# Designing a minibinder against RsbW: a mutation-by-mutation review

The target was the serine-protein kinase RsbW, an anti-sigma factor best known for holding sigma-B inactive in Bacillus. The sequence used may be one domain of it.

Target sequence: MKDRFALEIEGKLENLSLIGDFIGDSMRSFGLDNHKIFEVQLAVDEACTNIIEYGYANEVGMIDIACQRKGDEIVVVIKDRGKPFDPTSVQPPDLNASLEERKAGGLGIYFMKTLMDEVKYEFKEGKNVLTMVVRVSLK

The site was formed mostly by target helices, with a few loop residues at its edge. It mixed a greasy surface (Phe38, Leu42, Leu107, Tyr110, Phe111, Leu115 and, in a loop, Leu99) with an acidic stretch (Glu39, Asp45, Glu46, Glu53). Polar residues such as His35, Gln41, Thr49 and Asn50 lay among them.

The binder was a 73-residue, three-helix minibinder.

Starting binder sequence: DERREEQKKFLEHLIRFFKRALKKEGISKEVLEEFLDFLEENFPDLEEIERRFGEDIARELREIMEELRERLR

Structure prediction before any mutation:
């Protein structure tokens, strides 16, 4: 069984469905159930949307996505050359706070951090590198 | 102004997020409940949203919340 999949794709909103399909196929190959597949797809969708809308803004740039199964962990790494953006530095939304106190992008990042077991960000060699980890039981 | 435009972008992002999420297969009832709880807690007054940001944004949020309620029934 293949334990690694990779995709290089232009960061366009129209390509989000292709990214979702890639994640779906990869996670099925790793043996995840449909609920976990949905959670990974949603987290990746939000990460890529932020790269497209904030990282590349008015320009089109590439997004590199790699999925790897390492024992009981699945690791998804997303890389881009857009503006530095660390989603882990965004505070989770205060569910009791008014709309006026919320920052753009905070909601999706909140759900990303809730659905994934780990989220790690680093900026190195001119690239944003976002690493997300899902811990799984063997199927 | 700058703050209102930022708030509008937040709402538009939120609406797109939920719309894309609800199109995917495999959403658990647990996640659907979390989504609905979030929206009800943060948007208890859609008439206020309509006054501040327009009919379209308020309608989209109402439709998302109604769909969540239907799927949780």
């Amino acid at each position: 069984m293949k334990d690694r999949f990779a995709l290089e794709i232009e960061g366009k909103l129209e390509n989000l469905s292709l990214i979702g399909d890639f994640i779906g196929d990869s996670m099925r190959s790793f043996g995840l159930d449909n609920h976990k597949i949905f959670e990974v797809q949603l987290a990746v969708d939000e990460a890529c949307t932020n790269i497209i809308e904030y990282g590349y803004a008015n320009e089109v740039g590439m997004i590199d996505i790699a999925c790897q199964r390492k024992g009981d962990e699945i690791v998804v790494v997303i890389k881009d050359r857009g503006k530095p953006f660390d989603p882990t530095s965004v505070q989770p939304p205060d569910l009791n706070a008014s709309l006026e106190e919320r920052k753009a992008g905070g909601l999706g990042i909140y759900f990303m951090k809730t659905l994934m077991d780990e989220v790690k960000y680093e900026f190195k060699e001119g690239k944003n590198v976002l690493t997300m980890v899902v811990r799984v039981s063997l199927k | 102004d700058e703050r209102r435009e930022e708030q509008k972008k937040f709402l538009e992002h939120l609406i797109r997020f939920f719309k894309r999420a609800l199109k995917k297969e495999g959403i658990s009832k647990e996640v659907l409940e979390e989504f609905l709880d979030f929206l009800e807690e943060n948007f208890p007054d859609l008439e206020e949203i309509e006054r501040r940001f327009g009919e379209d944004i308020a309608r989209e949020l109402r439709e998302i919340m109604e769909e969540l309620r239907e799927r949780l029934r």

Helix 1 supplied most of the starting contacts, helix 2 added several aromatic residues, and helix 3 touched only the edge. Each mutant carried one change to the best design so far, called the baseline. Every verdict on binding below came from a computed prediction of the interface, and the structures were computed too; nothing was measured.

## S28L

Per the model, S28L, in the loop after helix 1, probably lowered affinity for the target by a large margin, so the baseline kept Ser28. In the baseline, this small polar side chain packed against the target's His35. With leucine there, the model found no placement it could trust, so no new contacts could be read. A bulkier, greasy side chain may have suited this polar spot poorly, but that is only an inference.

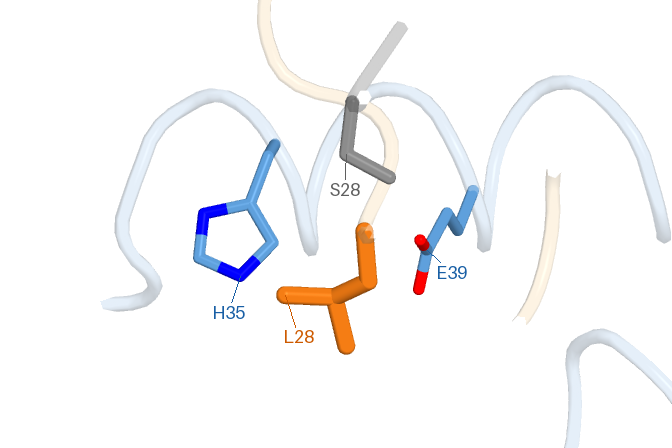
Close-up of S28L, with the old side chain in gray, the new one in orange and the target's His35 and Glu39 in blue. The close-ups each come from a single predicted structure, whose polar contacts are dashed; the text follows the consensus of the predictions, so the two can differ.

## R52K

Binding of the binder after R52K, in helix 3, was predicted to be better than that of the baseline, and the mutant became the new baseline. Arg52 had formed a salt bridge with the target's Glu100; Lys52 made no steady contact. Elsewhere, the binder's Phe18 gained packing on the target's Phe111, while the binder's Phe38 lost its contact with the target's Leu95. The contacts at position 52 do not explain the gain. At most, they suggest that the salt bridge was not essential.

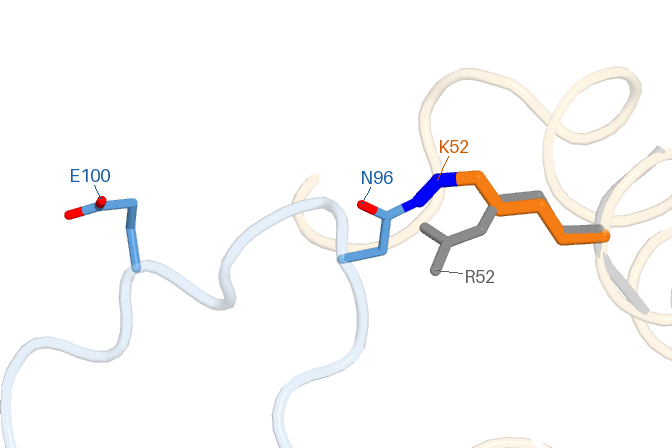
Close-up of R52K, with the target's Asn96 and Glu100.

## K24Y

Affinity after K24Y, in the loop after helix 1, was predicted to stand below that of the baseline, which therefore kept Lys24. The lysine had packed on the target's Phe38, Gln41 and Leu42 and formed a salt bridge with Asp45. Tyr24 held on to Phe38 and Gln41 but lost the other two. The binder's Ser28 gained a hydrogen bond to the target's Glu39, and Val31 gained packing on Leu115, while Arg20 lost its hydrogen bond to Thr49. The likely cost was the positive charge facing Asp45, which tyrosine cannot replace.

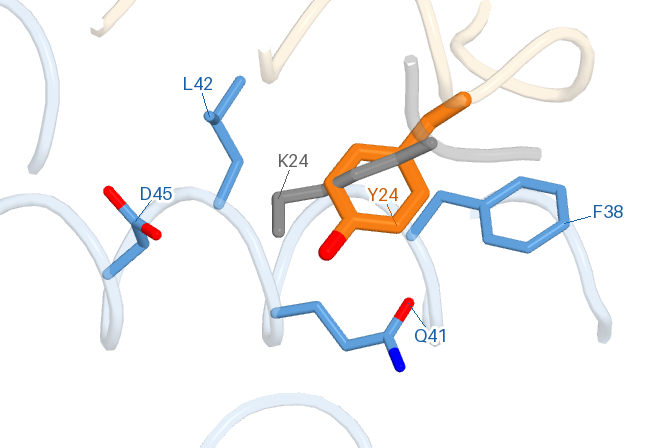
Close-up of K24Y, with the target's Phe38, Gln41, Leu42 and Asp45.

## H13R

Judged against the baseline, H13R, in helix 1, was predicted to confer diminished binding to the target, and His13 stayed. The histidine had hydrogen-bonded to the target's Glu46 and Glu53. The arginine instead reached the target's Tyr54, through a hydrogen bond and packing, and also touched Ala104. The binder's Phe17 lost its packing on Glu46. Positive charge alone evidently did not keep the side chain on the two glutamates; losing those hydrogen bonds is a plausible reason for the drop.

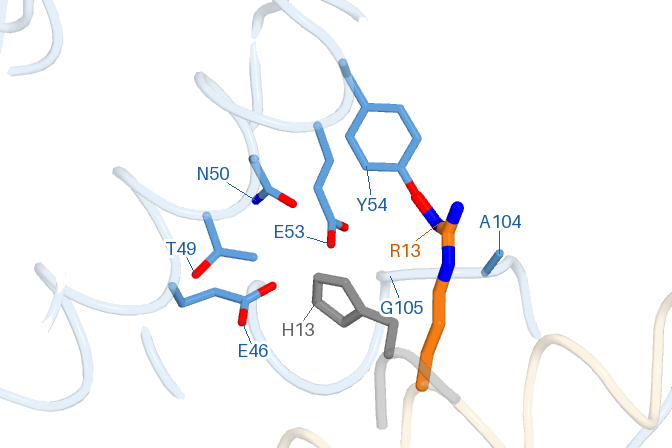
Close-up of H13R, with the target's Glu46, Thr49, Asn50, Glu53, Tyr54, Ala104 and Gly105.

## F18L

Per the model, F18L, in helix 1, probably lowered affinity for the target, and the baseline kept Phe18. The phenylalanine had packed on the target's Phe111; the leucine packed on Leu107 instead. The binder's Phe17 also gained contact with Leu107, but the binder's Phe38 lost Phe111. Leucine is greasy too, so the shortfall probably reflected the loss of a larger, aromatic side chain beside Phe111.

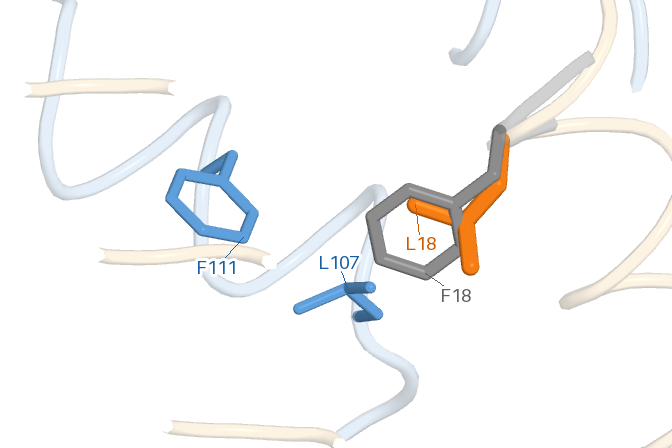
Close-up of F18L, with the target's Leu107 and Phe111.

## F10Q

Binding of the binder after F10Q, near the start of helix 1, was predicted to be worse than that of the baseline, so Phe10 remained. In the baseline it packed on the target's Pro93. Gln10 made only slight contact with Lys103, Ala104 and Gly105, and the whole pose shifted. Replacing a greasy ring with a polar side chain probably weakened the packing at this edge of the site.

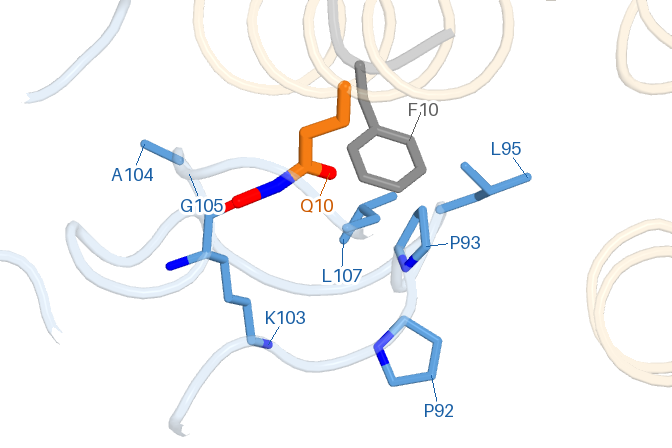
Close-up of F10Q, with the target's Pro92, Pro93, Leu95, Lys103, Ala104, Gly105 and Leu107.

## E34R

Affinity after E34R, in helix 2, was predicted to stand below that of the baseline, and Glu34 was retained. The glutamate had only grazed the target's Tyr110, Phe111 and Thr114, whereas the arginine packed on Thr114. Elsewhere, the binder's Leu14 gained Phe111, and Ser28 gained hydrogen bonds to the target's Glu39 from both its backbone and its side chain. In exchange, His13 lost its hydrogen bond to Glu53 and Lys24 its salt bridge with Asp45. Those distant losses may account for the result; the contacts at position 34 do not.

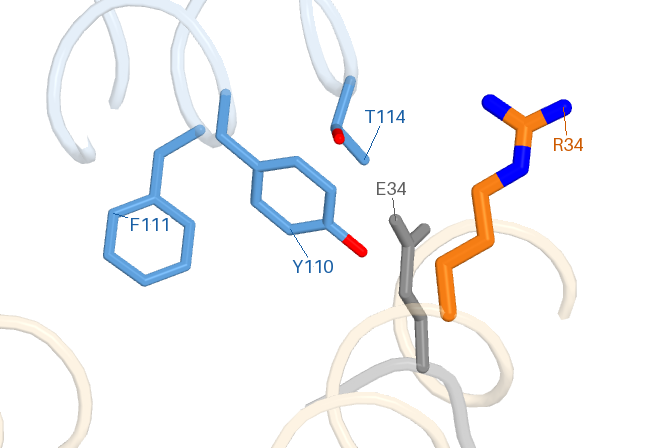
Close-up of E34R, with the target's Tyr110, Phe111 and Thr114.

## R20L

Judged against the baseline, R20L, in helix 1, was predicted to confer diminished binding to the target, leaving Arg20 in place. The arginine had formed a salt bridge with the target's Asp45 and a hydrogen bond to Thr49. Leu20 could do neither, and packed on Leu42 and Asp45. The binder's Arg16 switched its salt bridge from Glu53 to Asp45, while Lys24 lost its own with Asp45. The likely reason was that an uncharged side chain now sat beside an acidic residue.

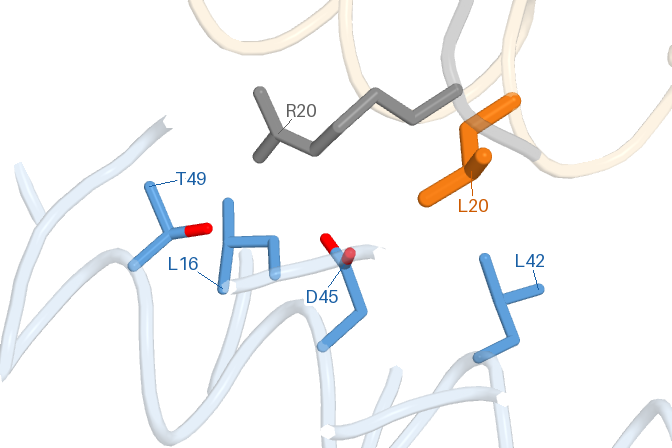
Close-up of R20L, with the target's Leu16, Leu42, Asp45 and Thr49.

## F38V

Per the model, F38V, in helix 2 of the binder, probably boosted affinity for the target by a large margin, and it became the new baseline. Phe38 had packed on the target's Leu107, Tyr110 and Phe111; Val38 kept Leu107 and Phe111. The binder's Ala21 also gained packing on the target's own Phe38. These contacts do not account for so large a gain. A smaller greasy side chain may simply have fitted better here.

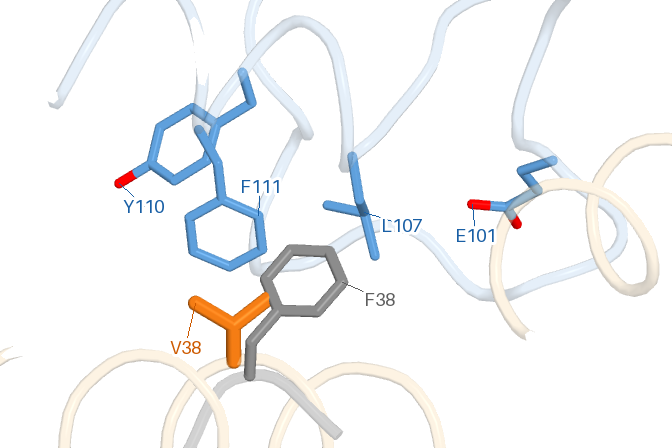
Close-up of F38V, with the target's Glu101, Leu107, Tyr110 and Phe111.

## K24Y, on the Val38 baseline

Binding of the binder after K24Y was predicted to be far worse than that of the baseline, so Lys24 stayed. The lysine again packed on the target's Phe38, Gln41 and Leu42 and paired with Asp45; this time the tyrosine kept only Leu42, and the pose shifted. The binder's Leu14 gained Phe111 and Glu34 gained Thr114, but Phe17 lost Gly108 and His13 lost Thr49. As before, the missing charge opposite Asp45 was the likeliest cause.

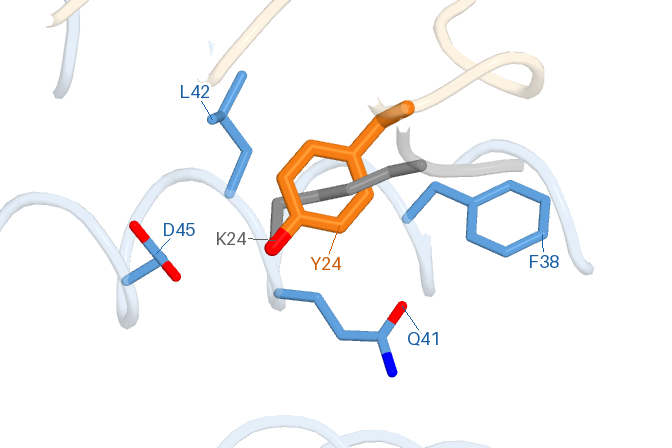
Close-up of K24Y on the Val38 baseline, with the target's Phe38, Gln41, Leu42 and Asp45.

## F35Y

Affinity after F35Y, in helix 2, was predicted to stand far below that of the baseline, which kept Phe35. The phenylalanine had packed on the target's Phe38, Leu42 and Phe111. Tyr35 touched only Phe38, in a different overall pose. The two side chains differ by one hydroxyl group, so the added polarity in a greasy setting was the probable problem.

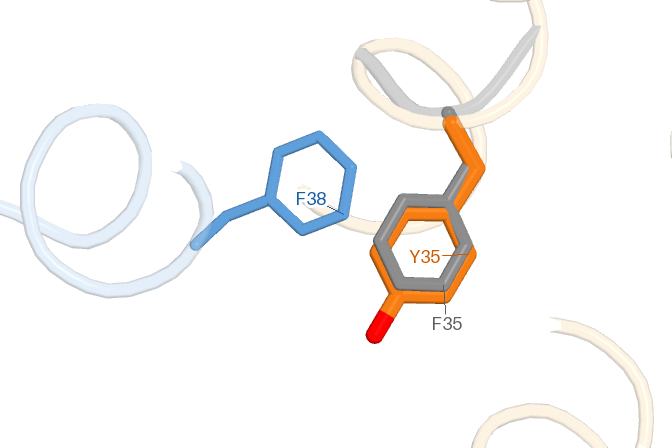
Close-up of F35Y, with the old binder laid onto the new pose and the target's Phe38 shown.

## R16K

Judged against the baseline, R16K, in helix 1, was predicted to confer essentially no change in binding to the target, and the baseline kept Arg16. The arginine had formed a salt bridge with the target's Glu53; the lysine, though also positively charged, made no steady contact. That pairing therefore seemed to contribute little.

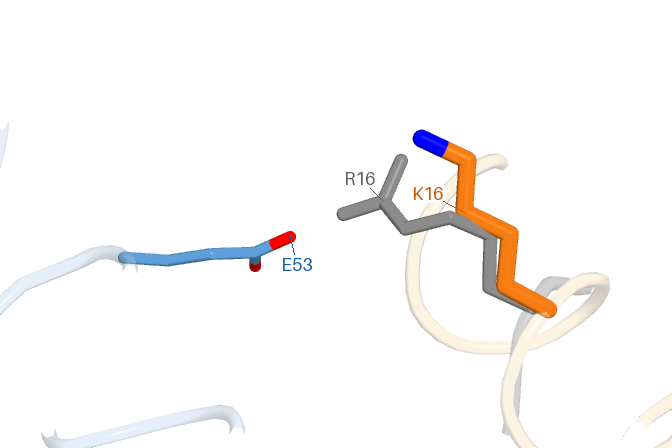
Close-up of R16K, with the target's Glu53.

## F18L, on the Val38 baseline

Per the model, F18L probably lowered affinity for the target, this time by a large margin, and Phe18 stayed. The phenylalanine again packed on the target's Phe111. With leucine, the model gave no trustworthy placement, so there were no new contacts to compare. The result fitted the earlier inference that a full aromatic ring suits this spot.

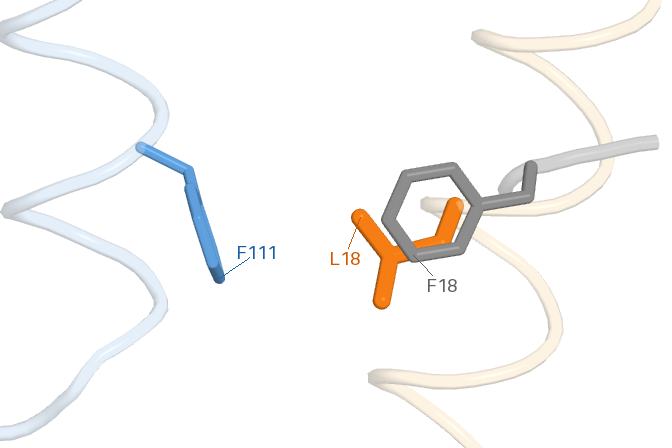
Close-up of F18L on the Val38 baseline, with the target's Phe111.

## F17V

Binding of the binder after F17V, in helix 1, was predicted to be far worse than that of the baseline, so Phe17 remained. It had packed on the target's Leu42, Glu46, Gly108 and Phe111, a broad set of contacts. No reliable pose emerged for the valine mutant. Valine is greasy but much smaller, and probably could not cover the same surface.

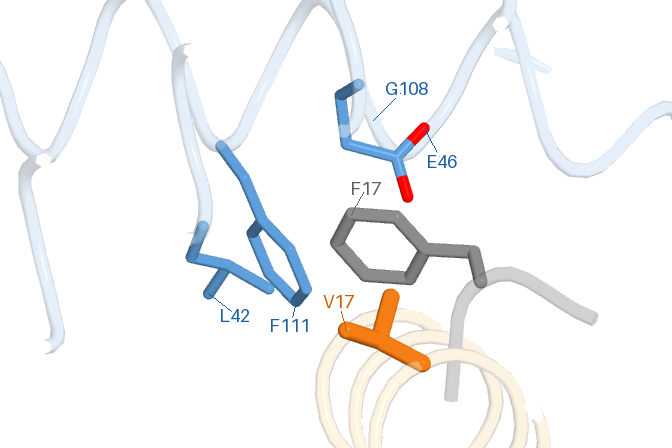
Close-up of F17V, with the target's Leu42, Glu46, Gly108 and Phe111.

## H13Q

Affinity after H13Q was predicted to stand far below that of the baseline, and His13 was kept. The histidine had hydrogen-bonded to the target's Glu46 and Glu53 and packed on Thr49. Glutamine can also form hydrogen bonds, yet the model could not place this mutant with confidence. Polarity alone was apparently not enough, and the contacts cannot say why.

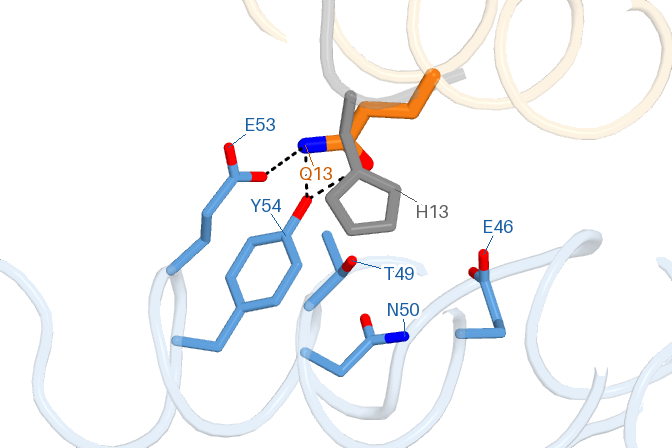
Close-up of H13Q, with the target's Glu46, Thr49, Asn50, Glu53 and Tyr54.

## Q7E

Judged against the baseline, Q7E, at the start of helix 1, was predicted to confer practically no change in binding to the target, and Gln7 stayed in the baseline. The glutamine side chain had hydrogen-bonded to the backbone of the target's Glu100, and the glutamate did the same. That shared contact probably explains the similar outcome.

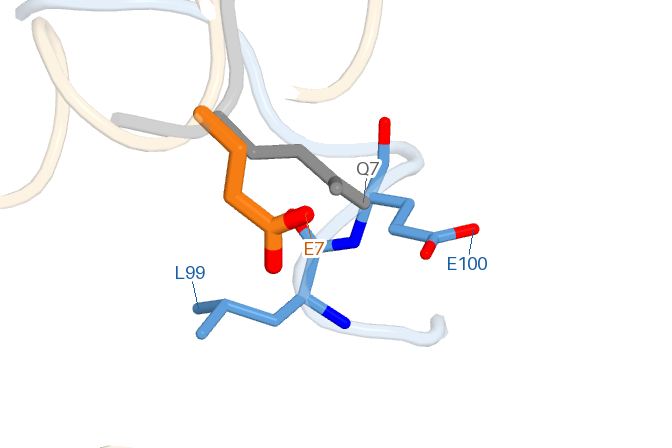
Close-up of Q7E, with the target's Leu99 and Glu100.

## L14A

Per the model, L14A, in helix 1, probably boosted affinity for the target, and the mutant became the new baseline. Leu14 had packed on the target's Leu107, which Ala14 scarcely reached. The binder's Phe43 gained packing on Leu107 and Lys24 gained packing on Asp45, while His13 lost both Thr49 and its hydrogen bond to Glu53. The new Phe43 contact may have compensated for the lost leucine, but the contacts do not clearly explain the improvement.

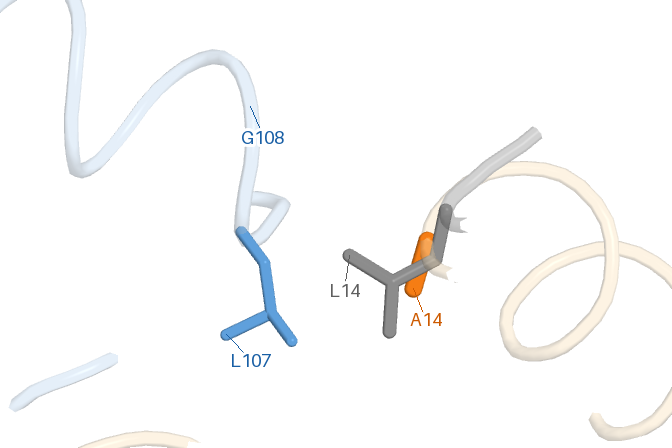
Close-up of L14A, with the target's Leu107 and Gly108.

## The best design

The L14A mutant was the best design overall, carrying R52K, F38V and L14A together. It was predicted to bind far better than the starting binder, through an interface modelled with confidence.

Final binder sequence: DERREEQKKFLEHAIRFFKRALKKEGISKEVLEEFLDVLEENFPDLEEIERKFGEDIARELREIMEELRERLR

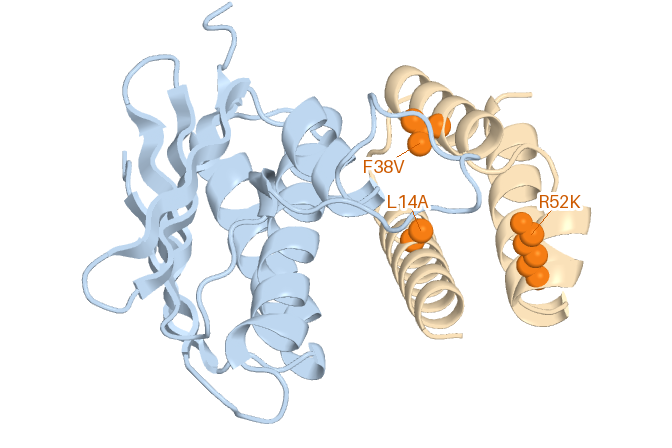
The whole final complex, with the target in pale blue, the binder in pale orange and the side chains that differ from the start as orange spheres.

## What this target wants from a binder

The predictions favor a greasy, largely aromatic core facing the target's Phe38, Leu42, Leu107 and Phe111. Binder positions 17, 18 and 35 carry it, and each favored phenylalanine: valine at 17, leucine at 18 and tyrosine at 35 all scored worse. Position 10, at the edge, also favored phenylalanine over glutamine. More bulk was not always better, however. Valine beat phenylalanine at 38, and alanine beat leucine at 14.

Beside that core, the predictions favor positive charge facing the target's Asp45, from Lys24 and Arg20. Losing either charge was unfavorable, and tyrosine at 24 failed on two baselines. His13 outperformed both arginine and glutamine; in the final model it hydrogen-bonds to the target's Glu46.

Not every charged pair mattered. The salt bridges to the target's Glu53 and Glu100 could be lost without a predicted penalty, and glutamine and glutamate were interchangeable at position 7.

The predictions advise against leucine at position 28, beside the target's His35, and against arginine at position 34, although the reasons there are less certain. Those two rest on single trials, as do the lessons at most other positions, so they are best treated as starting points for testing.